# Reshaping a nanobody against thioredoxin

The target is thioredoxin from *Polysphondylium violaceum*.

Target sequence: MSIVKIIERDSDFEPYIQNTQLVLAVFSATWCGPCKALEPIVEKIAQDYQGRVSVCKIDIDDCTQTTNKYSVRSVPTCLVFVNGQKSASLAGLTSRENIIRALGI

Starting nanobody, numbered sequentially along the chain: QVQLVESGGGLVQAGGSLRLSCAASGRDFSSDLMGWFRQAPGKEREFVAVVEGISGSTDYAHSVKGRFTISRDNAKNTVYLQMNSLKPEDTAVYYCAVMILLDNGALEIYWGQGTQVTVSS

The predicted pose of the binder on its target:
Amino acid sequence: MSIVKIIERDSDFEPYIQNTQLVLAVFSATWCGPCKALEPIVEKIAQDYQGRVSVCKIDIDDCTQTTNKYSVRSVPTCLVFVNGQKSASLAGLTSRENIIRALGI
Amino acid sequence: QVQLVESGGGLVQAGGSLRLSCAASGRDFSSDLMGWFRQAPGKEREFVAVVEGISGSTDYAHSVKGRFTISRDNAKNTVYLQMNSLKPEDTAVYYCAVMILLDNGALEIYWGQGTQVTVSS
């Protein structure tokens, strides 16, 4: 079972980011080829930093209000939340190193 | 500058067929991913079908597989959705979309205005 939390609906996202100190939120879609290429990188980060980083995945087609609220216009897009506030945005295929830097760890 | 114009929607009896078209302009779309999405009243917009520009590979939502067929004509910058065996639950506004691959590896999404499909029982 993956330790990446799947956000199933818009109403689940805000409680999730408010209840954890450091969140990596990955916006994706089922039709997005580049999103598939990013998945193993994100899964490895979630495994390596378990207990320090909470990682979730948002399908833009299931969570349209959240996608619009955070102005996500492309996939994949990684957003970082610190204490419930967006602190970084990484659009496109990005490296593990860039994600770790954005997380501040 | 990307513009997407859907056509072909309308009222149809259950079991019937419609063919949607989407004319795209503003760039060369021959390598871009093109697709159809729909939004029924009170529901989230959902994926219906997508077709790749170069490979021609297609993918479909489970709910339409076997009934709907997506195709494209790159000479006309047009994507089509052939909808057969229509059901009342297919009633929705149907949106054309183009997903453009950016240099950073993201797909940026452009939406049409939508066309209404209504399936009566």
């Amino acid at each position: 079972m993956s330790i990446v939390k799947i956000i199933e609906r818009d109403s689940d996202f805000e409680p999730y980011i408010q209840n954890t100190q450091l969140v990596l939120a990955v916006f994706s879609a089922t039709w997005c080829g580049p999103c598939k290429a990013l998945e193993p990188i994100v899964e490895k980060i979630a495994q390596d930093y378990q207990g320090r980083v909470s990682v979730c995945k948002i399908d833009i087609d299931d969570c349209t209000q959240t996608t619009n609220k955070y102005s996500v216009r492309s996939v994949p897009t990684c957003l970082v939340f610190v204490n419930g506030q967006k602190s970084a945005s990484l659009a496109g295929l990005t490296s593990r190193e860039n994600i770790i830097r954005a997380l501040g760890i | 500058q990307v513009q997407l114009v859907e056509s072909g929607g309308g009222l149809v009896q259950a079991g019937g067929s419609l063919r949607l078209s989407c004319a795209a302009s503003g760039r060369d779309f021959s390598s871009d991913l093109m697709g159809w999405f729909r939004q029924a009243p009170g529901k989230e917009r959902e994926f219906v079908a997508v077709v790749e520009g170069i490979s021609g590979s297609t993918d479909y939502a489970h709910s339409v597989k076997g009934r709907f067929t997506i195709s494209r004509d790159n000479a006309k910058n047009t994507v089509y959705l052939q909808m057969n065996s229509l059901k009342p639950e297919d009633t929705a506004v149907y949106y054309c979309a183009v997903m453009i691959l950016l240099d950073n590896g993201a797909l940026e999404i452009y939406w049409g205005q939508g066309t209404q499909v209504t399936v009566s029982s």

No binding was measured, and every structure and outcome here is a computational prediction.

## 1. Asn104→Leu + Ile109→Met

Introduce Asn104→Leu + Ile109→Met and what you get is a large decline in predicted binding. Both positions lie in the nanobody's CDR3 loop. In the starting design, Asn104 hydrogen-bonds to the backbone of target Ala91 and pairs backbone to backbone with Leu93. Ile109 rests against target Trp31 and makes a backbone hydrogen bond with Arg73.

The mutant cannot be placed reliably on the target. Losing a polar amide or a branched side chain could each unsettle the loop, but their effects cannot be separated. The starting design remains the incumbent, the best so far.

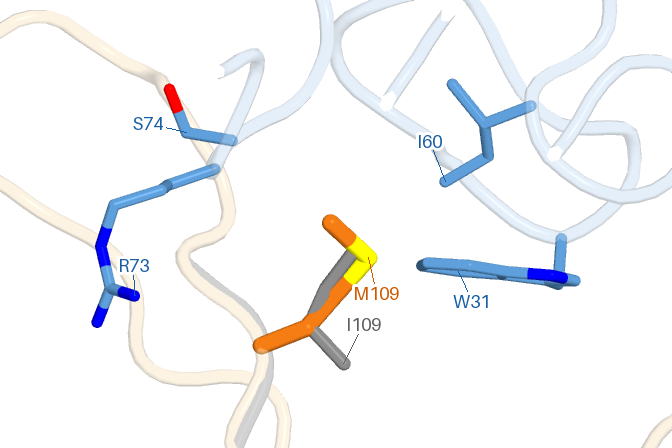
Ile109→Met near target Trp31, Ile60, Arg73 and Ser74, with the old side chain gray, the new one orange and target residues blue. In every panel, a dashed line is a polar contact in that particular model; the text counts only contacts that most of the models share.

## 2. Leu107→Glu

The Leu107→Glu mutant is one to drop, as it is predicted to bind far worse. Leu107, in CDR3, nestles against target Trp31, Cys32 and Pro34, part of thioredoxin's active-site motif, while its backbone bonds to that of Val75. With glutamate, no dependable binding mode emerges. A carboxylate would probably shed water on this nonpolar patch and gain little in return.

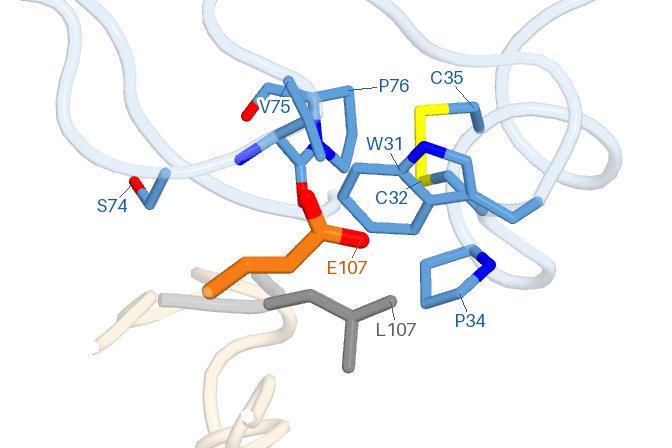
Leu107→Glu, laid onto the earlier design's pose, near target Trp31, Cys32, Pro34 and Val75.

## 3. Leu33→Met + Ser55→Thr

The predicted binding of the Leu33→Met + Ser55→Thr mutant outperforms the incumbent's. In CDR1, Leu33 only grazes target Trp31, whereas the longer, more flexible methionine settles against it. Position 55, in CDR2, makes no lasting contact as serine or threonine.

Closer contact with the tryptophan is a plausible explanation, though neither replacement is tested alone. Both are carried forward in the new incumbent.

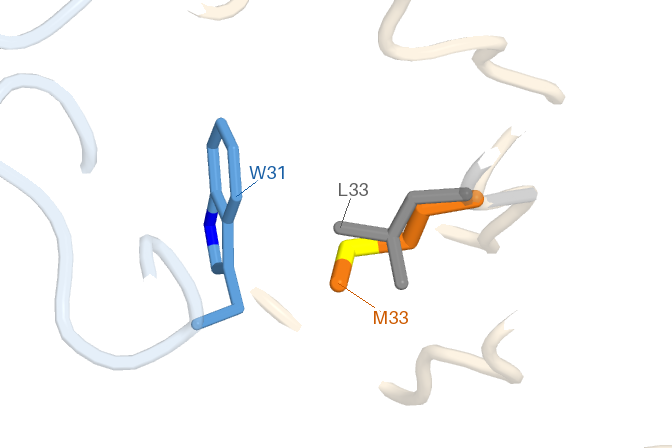
Leu33→Met beside target Trp31.

## 4. Gly105→Gln + Leu107→Pro

In the computational screen, Gly105→Gln + Leu107→Pro is predicted to weaken binding greatly. Gly105, in CDR3, lightly brushes target Pro34, Val75, Pro76, Gly92 and Leu93, and Leu107 holds the patch beside Trp31. The mutant's position on the target is uncertain.

Glutamine adds bulk where there was no side chain. Proline removes both leucine's reach and a backbone NH that may serve the bond to Val75. Either could be responsible.

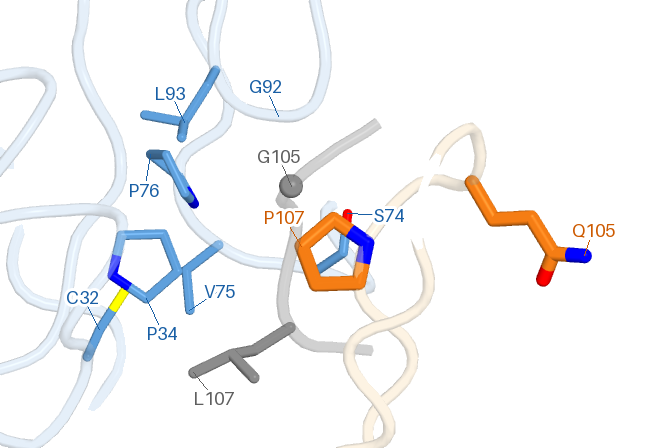
Gly105→Gln + Leu107→Pro, laid onto the earlier design's pose, near target Cys32, Pro34, Val75, Pro76 and Leu93.

## 5. Ala106→Ile

Against the target, the Ala106→Ile mutant is predicted to perform far worse than the incumbent. Ala106, in CDR3, skims target Ser74, Val75, Pro76 and Gly92, and with isoleucine the model finds no convincing arrangement. Light contact need not mean spare room: the loop probably runs too close to the target here to fit a bulky, branched side chain.

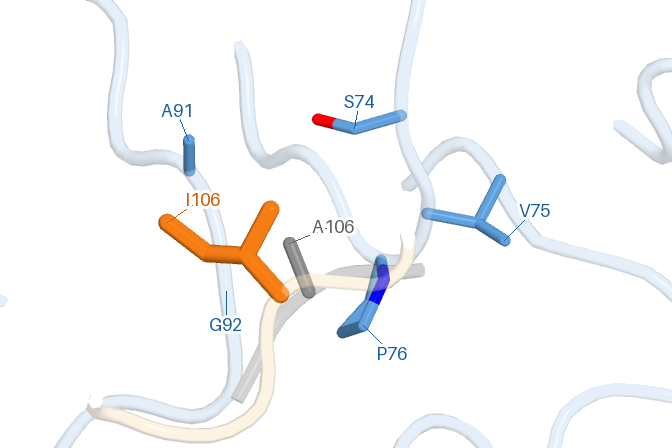
Ala106→Ile near target Ser74, Val75, Pro76, Ala91 and Gly92.

## 6. Leu107→Lys

Introduce Leu107→Lys and predicted binding falls steeply. Leucine's fit against target Trp31, Cys32 and Pro34 gives way to a complex that cannot be modelled with confidence. Lysine has a long hydrocarbon stem, but it ends in a charge. Taken with the glutamate mutant, this suggests that the patch disfavors charge of either sign.

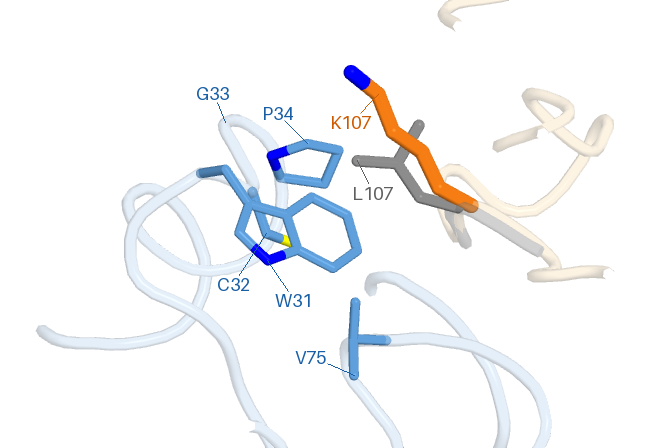
Leu107→Lys near target Trp31, Cys32, Pro34 and Val75.

## 7. Leu107→Tyr

The Leu107→Tyr mutant is set aside, with weaker predicted binding. Tyrosine keeps the contacts with target Trp31 and Pro34 and the backbone bond to Val75, but loses Cys32. In the nanobody's framework, Glu44 now meets target Asp62, and Arg45 forms a salt bridge with Asp61.

Those gains do not make up the difference. A flat ring seems able to cover the patch without fitting it as closely as leucine does.

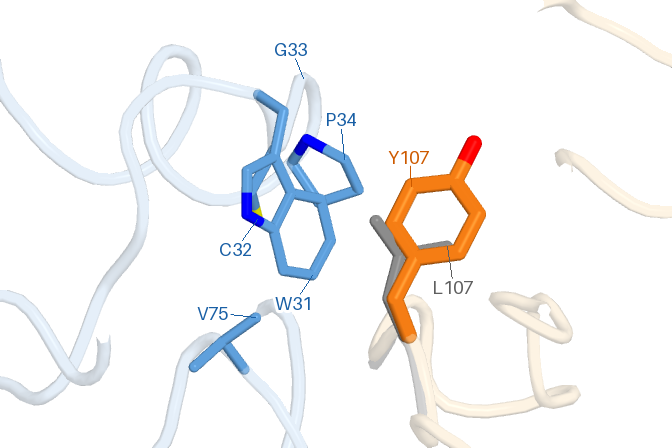
Leu107→Tyr near target Trp31, Cys32, Pro34 and Val75.

## 8. Met99→Leu + Ile109→Val

The modelled binding of the Met99→Leu + Ile109→Val mutant falls far short of the incumbent's. Both CDR3 positions still touch target Trp31, and Val109 retains the backbone bond to Arg73.

The framework contacts rearrange. Arg45 gains a salt bridge and a backbone bond with target Asp61, which Phe37 no longer touches. Glu44 moves from near target Asp10 to Asp62, losing its hydrogen bond to Thr64. Shorter side chains may fit Trp31 less snugly, but the contacts do not clearly explain so large a loss, and neither replacement can be singled out.

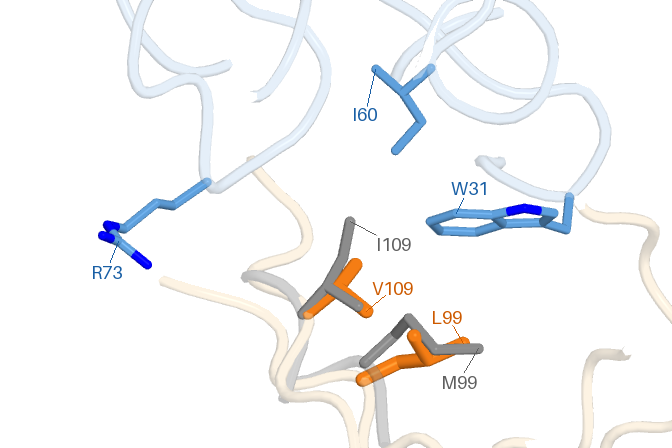
Met99→Leu + Ile109→Val near target Trp31, Ile60 and Arg73.

## 9. Val50→Lys

The screen predicts that Val50→Lys strengthens binding greatly. Val50, in CDR2, simply leans on target Trp31. Lysine instead hydrogen-bonds to that residue's backbone, its flexible chain presumably carrying the amino group to a carbonyl oxygen.

Framework Arg45 also gains hydrogen bonds to the backbones of target Ile60 and Asp61. Glu44 gives up its bond to Thr64 and leaves the like-charged Asp10, though its new neighbor, Asp62, is acidic too. The benefit probably combines a well-placed donor with better seating of the framework. This mutant becomes the incumbent, carrying Met33, Lys50 and Thr55.

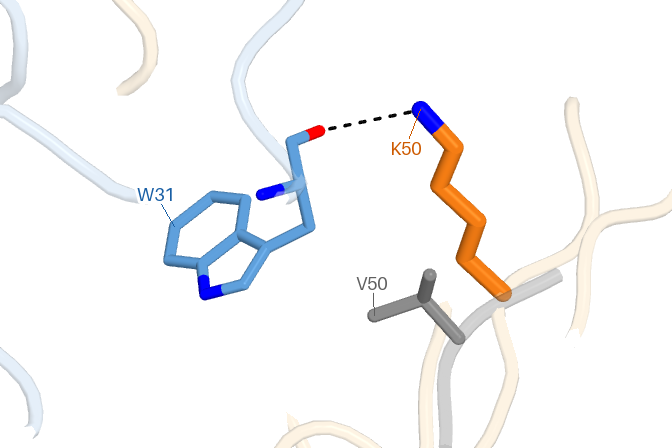
Val50→Lys beside target Trp31.

## 10. Leu101→Asn + Gly105→Ser

The Leu101→Asn + Gly105→Ser mutant fares far worse than the incumbent in the prediction. Leu101, in CDR3, has a glancing contact with target Pro34 that asparagine does not sustain. Ser105 forms a backbone bond with target Leu93, but Asn104 loses its own, and Lys50 no longer bonds to Trp31.

The loop appears to shift, with effects that reach CDR2. How much each replacement contributes is unresolved.

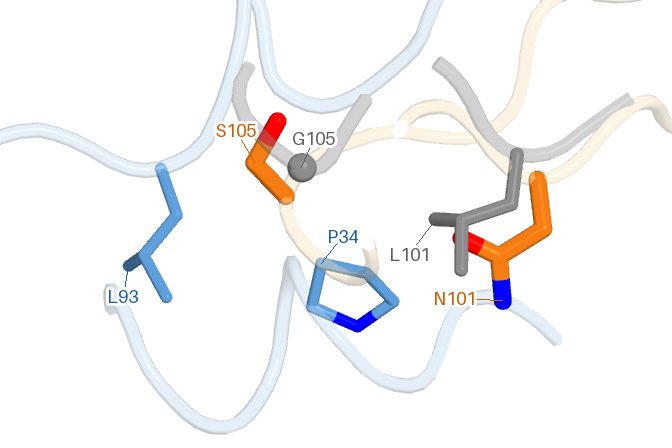
Leu101→Asn + Gly105→Ser near target Pro34 and Leu93.

## 11. Gly105→Ile

Introduce Gly105→Ile and the result is a sharp decline in expected binding. Locally it looks attractive: where glycine made only light contacts, isoleucine lies against target Leu93 and bonds to its backbone. However, Asn104 loses its bond to Leu93, and both Lys50 and framework Phe47 lose their hold on Trp31.

This single replacement suggests that glycine's small size or backbone freedom lets the rest of the nanobody sit properly. A new contact can cost more elsewhere than it earns.

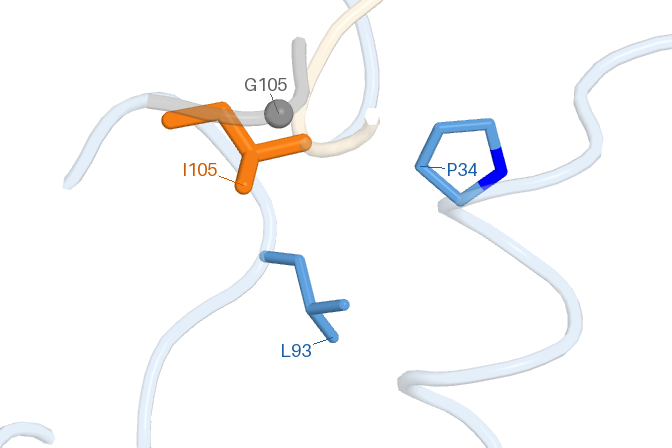
Gly105→Ile near target Pro34 and Leu93.

## 12. Gly105→Arg + Ala106→Ser

The Gly105→Arg + Ala106→Ser mutant is discarded, since it is computed to bind far worse. Arg105 gains contact and a backbone bond with target Leu93, while Ser106 skims the same residues as alanine did. Ile109 loses touch with target Ser74, and the bond from Lys50 to Trp31 disappears.

That bond also vanishes with serine or isoleucine at 105, which points toward the missing glycine, although a contribution from Ser106 cannot be excluded.

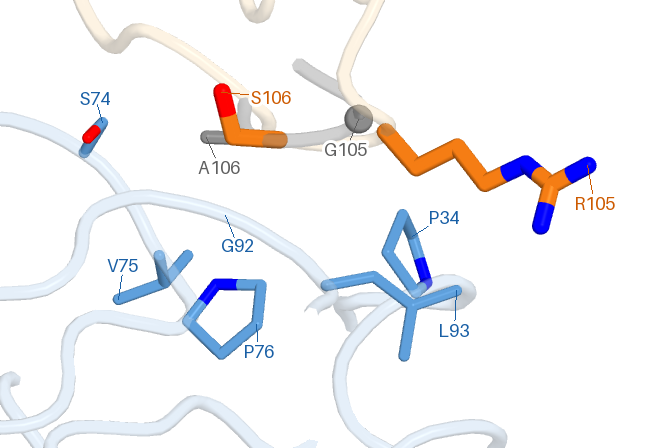
Gly105→Arg + Ala106→Ser near target Pro34, Ser74, Val75, Pro76 and Leu93.

## 13. Asn104→Arg + Leu107→His

In predicted binding, the Asn104→Arg + Leu107→His mutant trails the incumbent by a wide margin. Asn104 had paired with the backbone of target Leu93, and Leu107 had covered Trp31, Cys32 and Pro34. The mutant yields no trustworthy placement.

A polar histidine ring probably suits that patch poorly, in keeping with the other replacements at 107. The long, charged arginine may add to the harm, but its share is unknown.

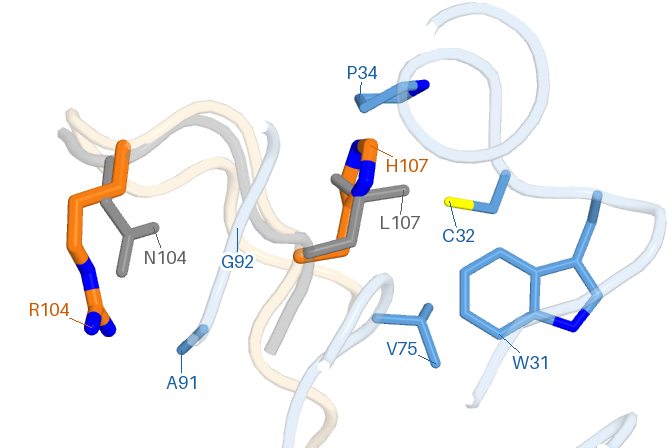
Asn104→Arg + Leu107→His near target Trp31, Cys32, Pro34, Val75 and Ala91.

## 14. Ile109→Pro

In the screen, Ile109→Pro is predicted to weaken binding. Proline still touches target Trp31 but loses Ser74 and the backbone bond to Arg73, plausibly because it has no amide hydrogen to donate. Framework Arg45 also loses its bonds to the backbones of target Ile60 and Asp61, along with its close fit against Asp61.

Nanobody Glu108 gains a salt bridge with Arg73, and Asn104 meets target Gly92, but these apparently do not compensate.

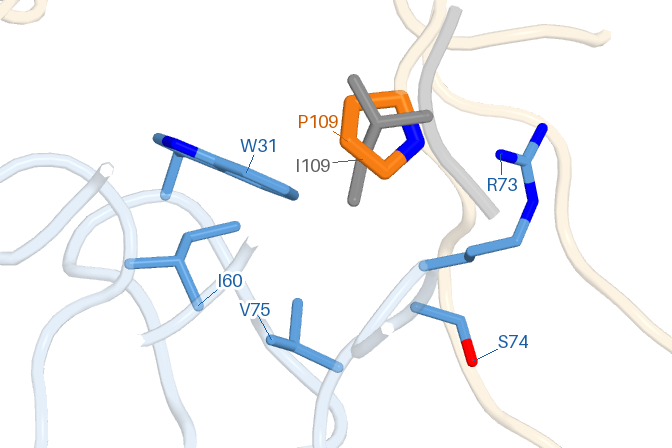
Ile109→Pro near target Trp31, Ile60, Arg73, Ser74 and Val75.

## 15. Lys50→Arg

Against the target, the Lys50→Arg mutant is expected to do far worse than the incumbent. Arginine lies against target Trp31 without making lysine's hydrogen bond to its backbone, and Arg45 no longer presses on target Asp61.

The charge is unchanged, so geometry is the likelier cause. Valine and arginine both touch the tryptophan, but only lysine, with its compact amino tip, makes the bond.

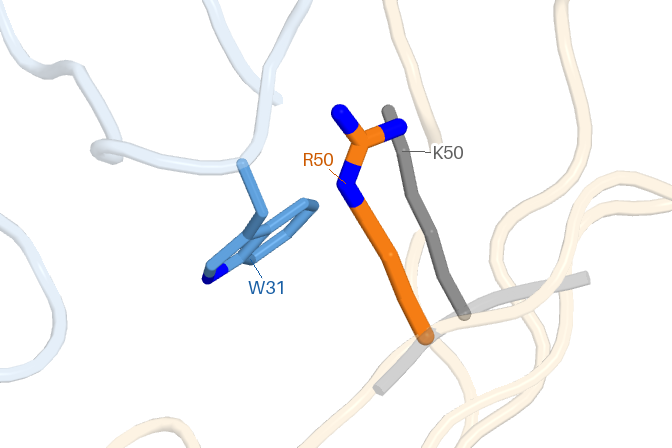
Lys50→Arg beside target Trp31.

## 16. Leu107→Phe

Introduce Leu107→Phe and what follows is a large drop in modelled binding. Like tyrosine, phenylalanine keeps target Trp31, Pro34 and the backbone bond to Val75 while losing Cys32. Nanobody Met33 regains contact with Trp31 and Glu108 forms a salt bridge with target Arg73, but Arg45 loses its bond to Ile60.

Hydrophobicity alone seems insufficient: both rings miss the cysteine that leucine reaches.

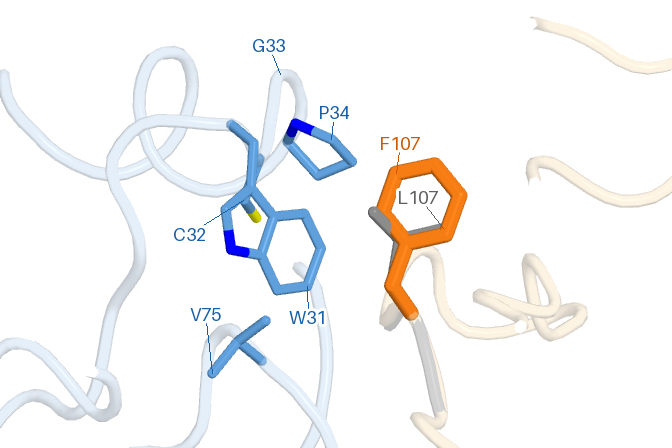
Leu107→Phe near target Trp31, Cys32, Pro34 and Val75.

## The best design and what the target wants

The overall best is mutant 9, which carries Leu33→Met + Val50→Lys + Ser55→Thr. It has a confidently modelled interface and is predicted to bind far better than the starting design.

Its sequence: QVQLVESGGGLVQAGGSLRLSCAASGRDFSSDMMGWFRQAPGKEREFVAKVEGITGSTDYAHSVKGRFTISRDNAKNTVYLQMNSLKPEDTAVYYCAVMILLDNGALEIYWGQGTQVTVSS

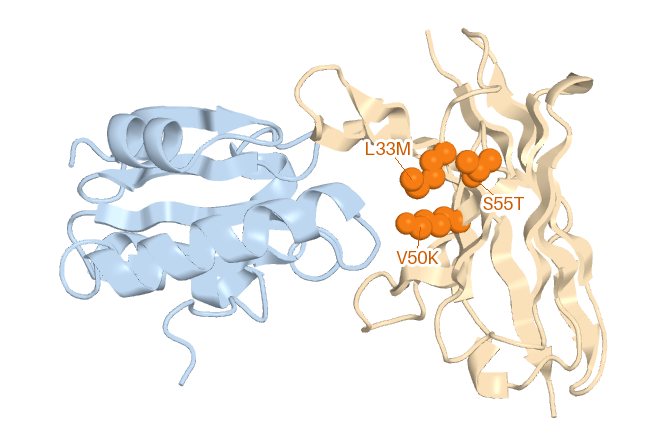
The whole final complex, with the target pale blue, the nanobody pale orange and side chains that differ from the start as orange spheres.

The predictions favor surrounding target Trp31 with nonpolar side chains, here nanobody Phe37, Phe47, Met99, Leu107 and Ile109, while Lys50 bonds to its backbone. Leucine is preferred at 107, where it also reaches target Cys32 and Pro34. Met33 and Thr55 help as a pair, though neither is a prominent contact in the final complex.

They also favor a CDR3 that lies close to the target, with backbone bonds from Asn104 to Leu93, Leu107 to Val75 and Ile109 to Arg73. Glycine at 105 and a small residue at 106 appear to permit this. In the framework, Arg45 complements target Asp61 with a salt bridge and bonds to the backbone there and at Ile60.

The changes to avoid, by these predictions, are charges or aromatic rings at 107, added bulk at 105 or 106, proline at 109, arginine at 50, and shortening 99 and 109 together. New contacts often accompany weaker predicted binding, so judge each replacement by what happens across the whole interface.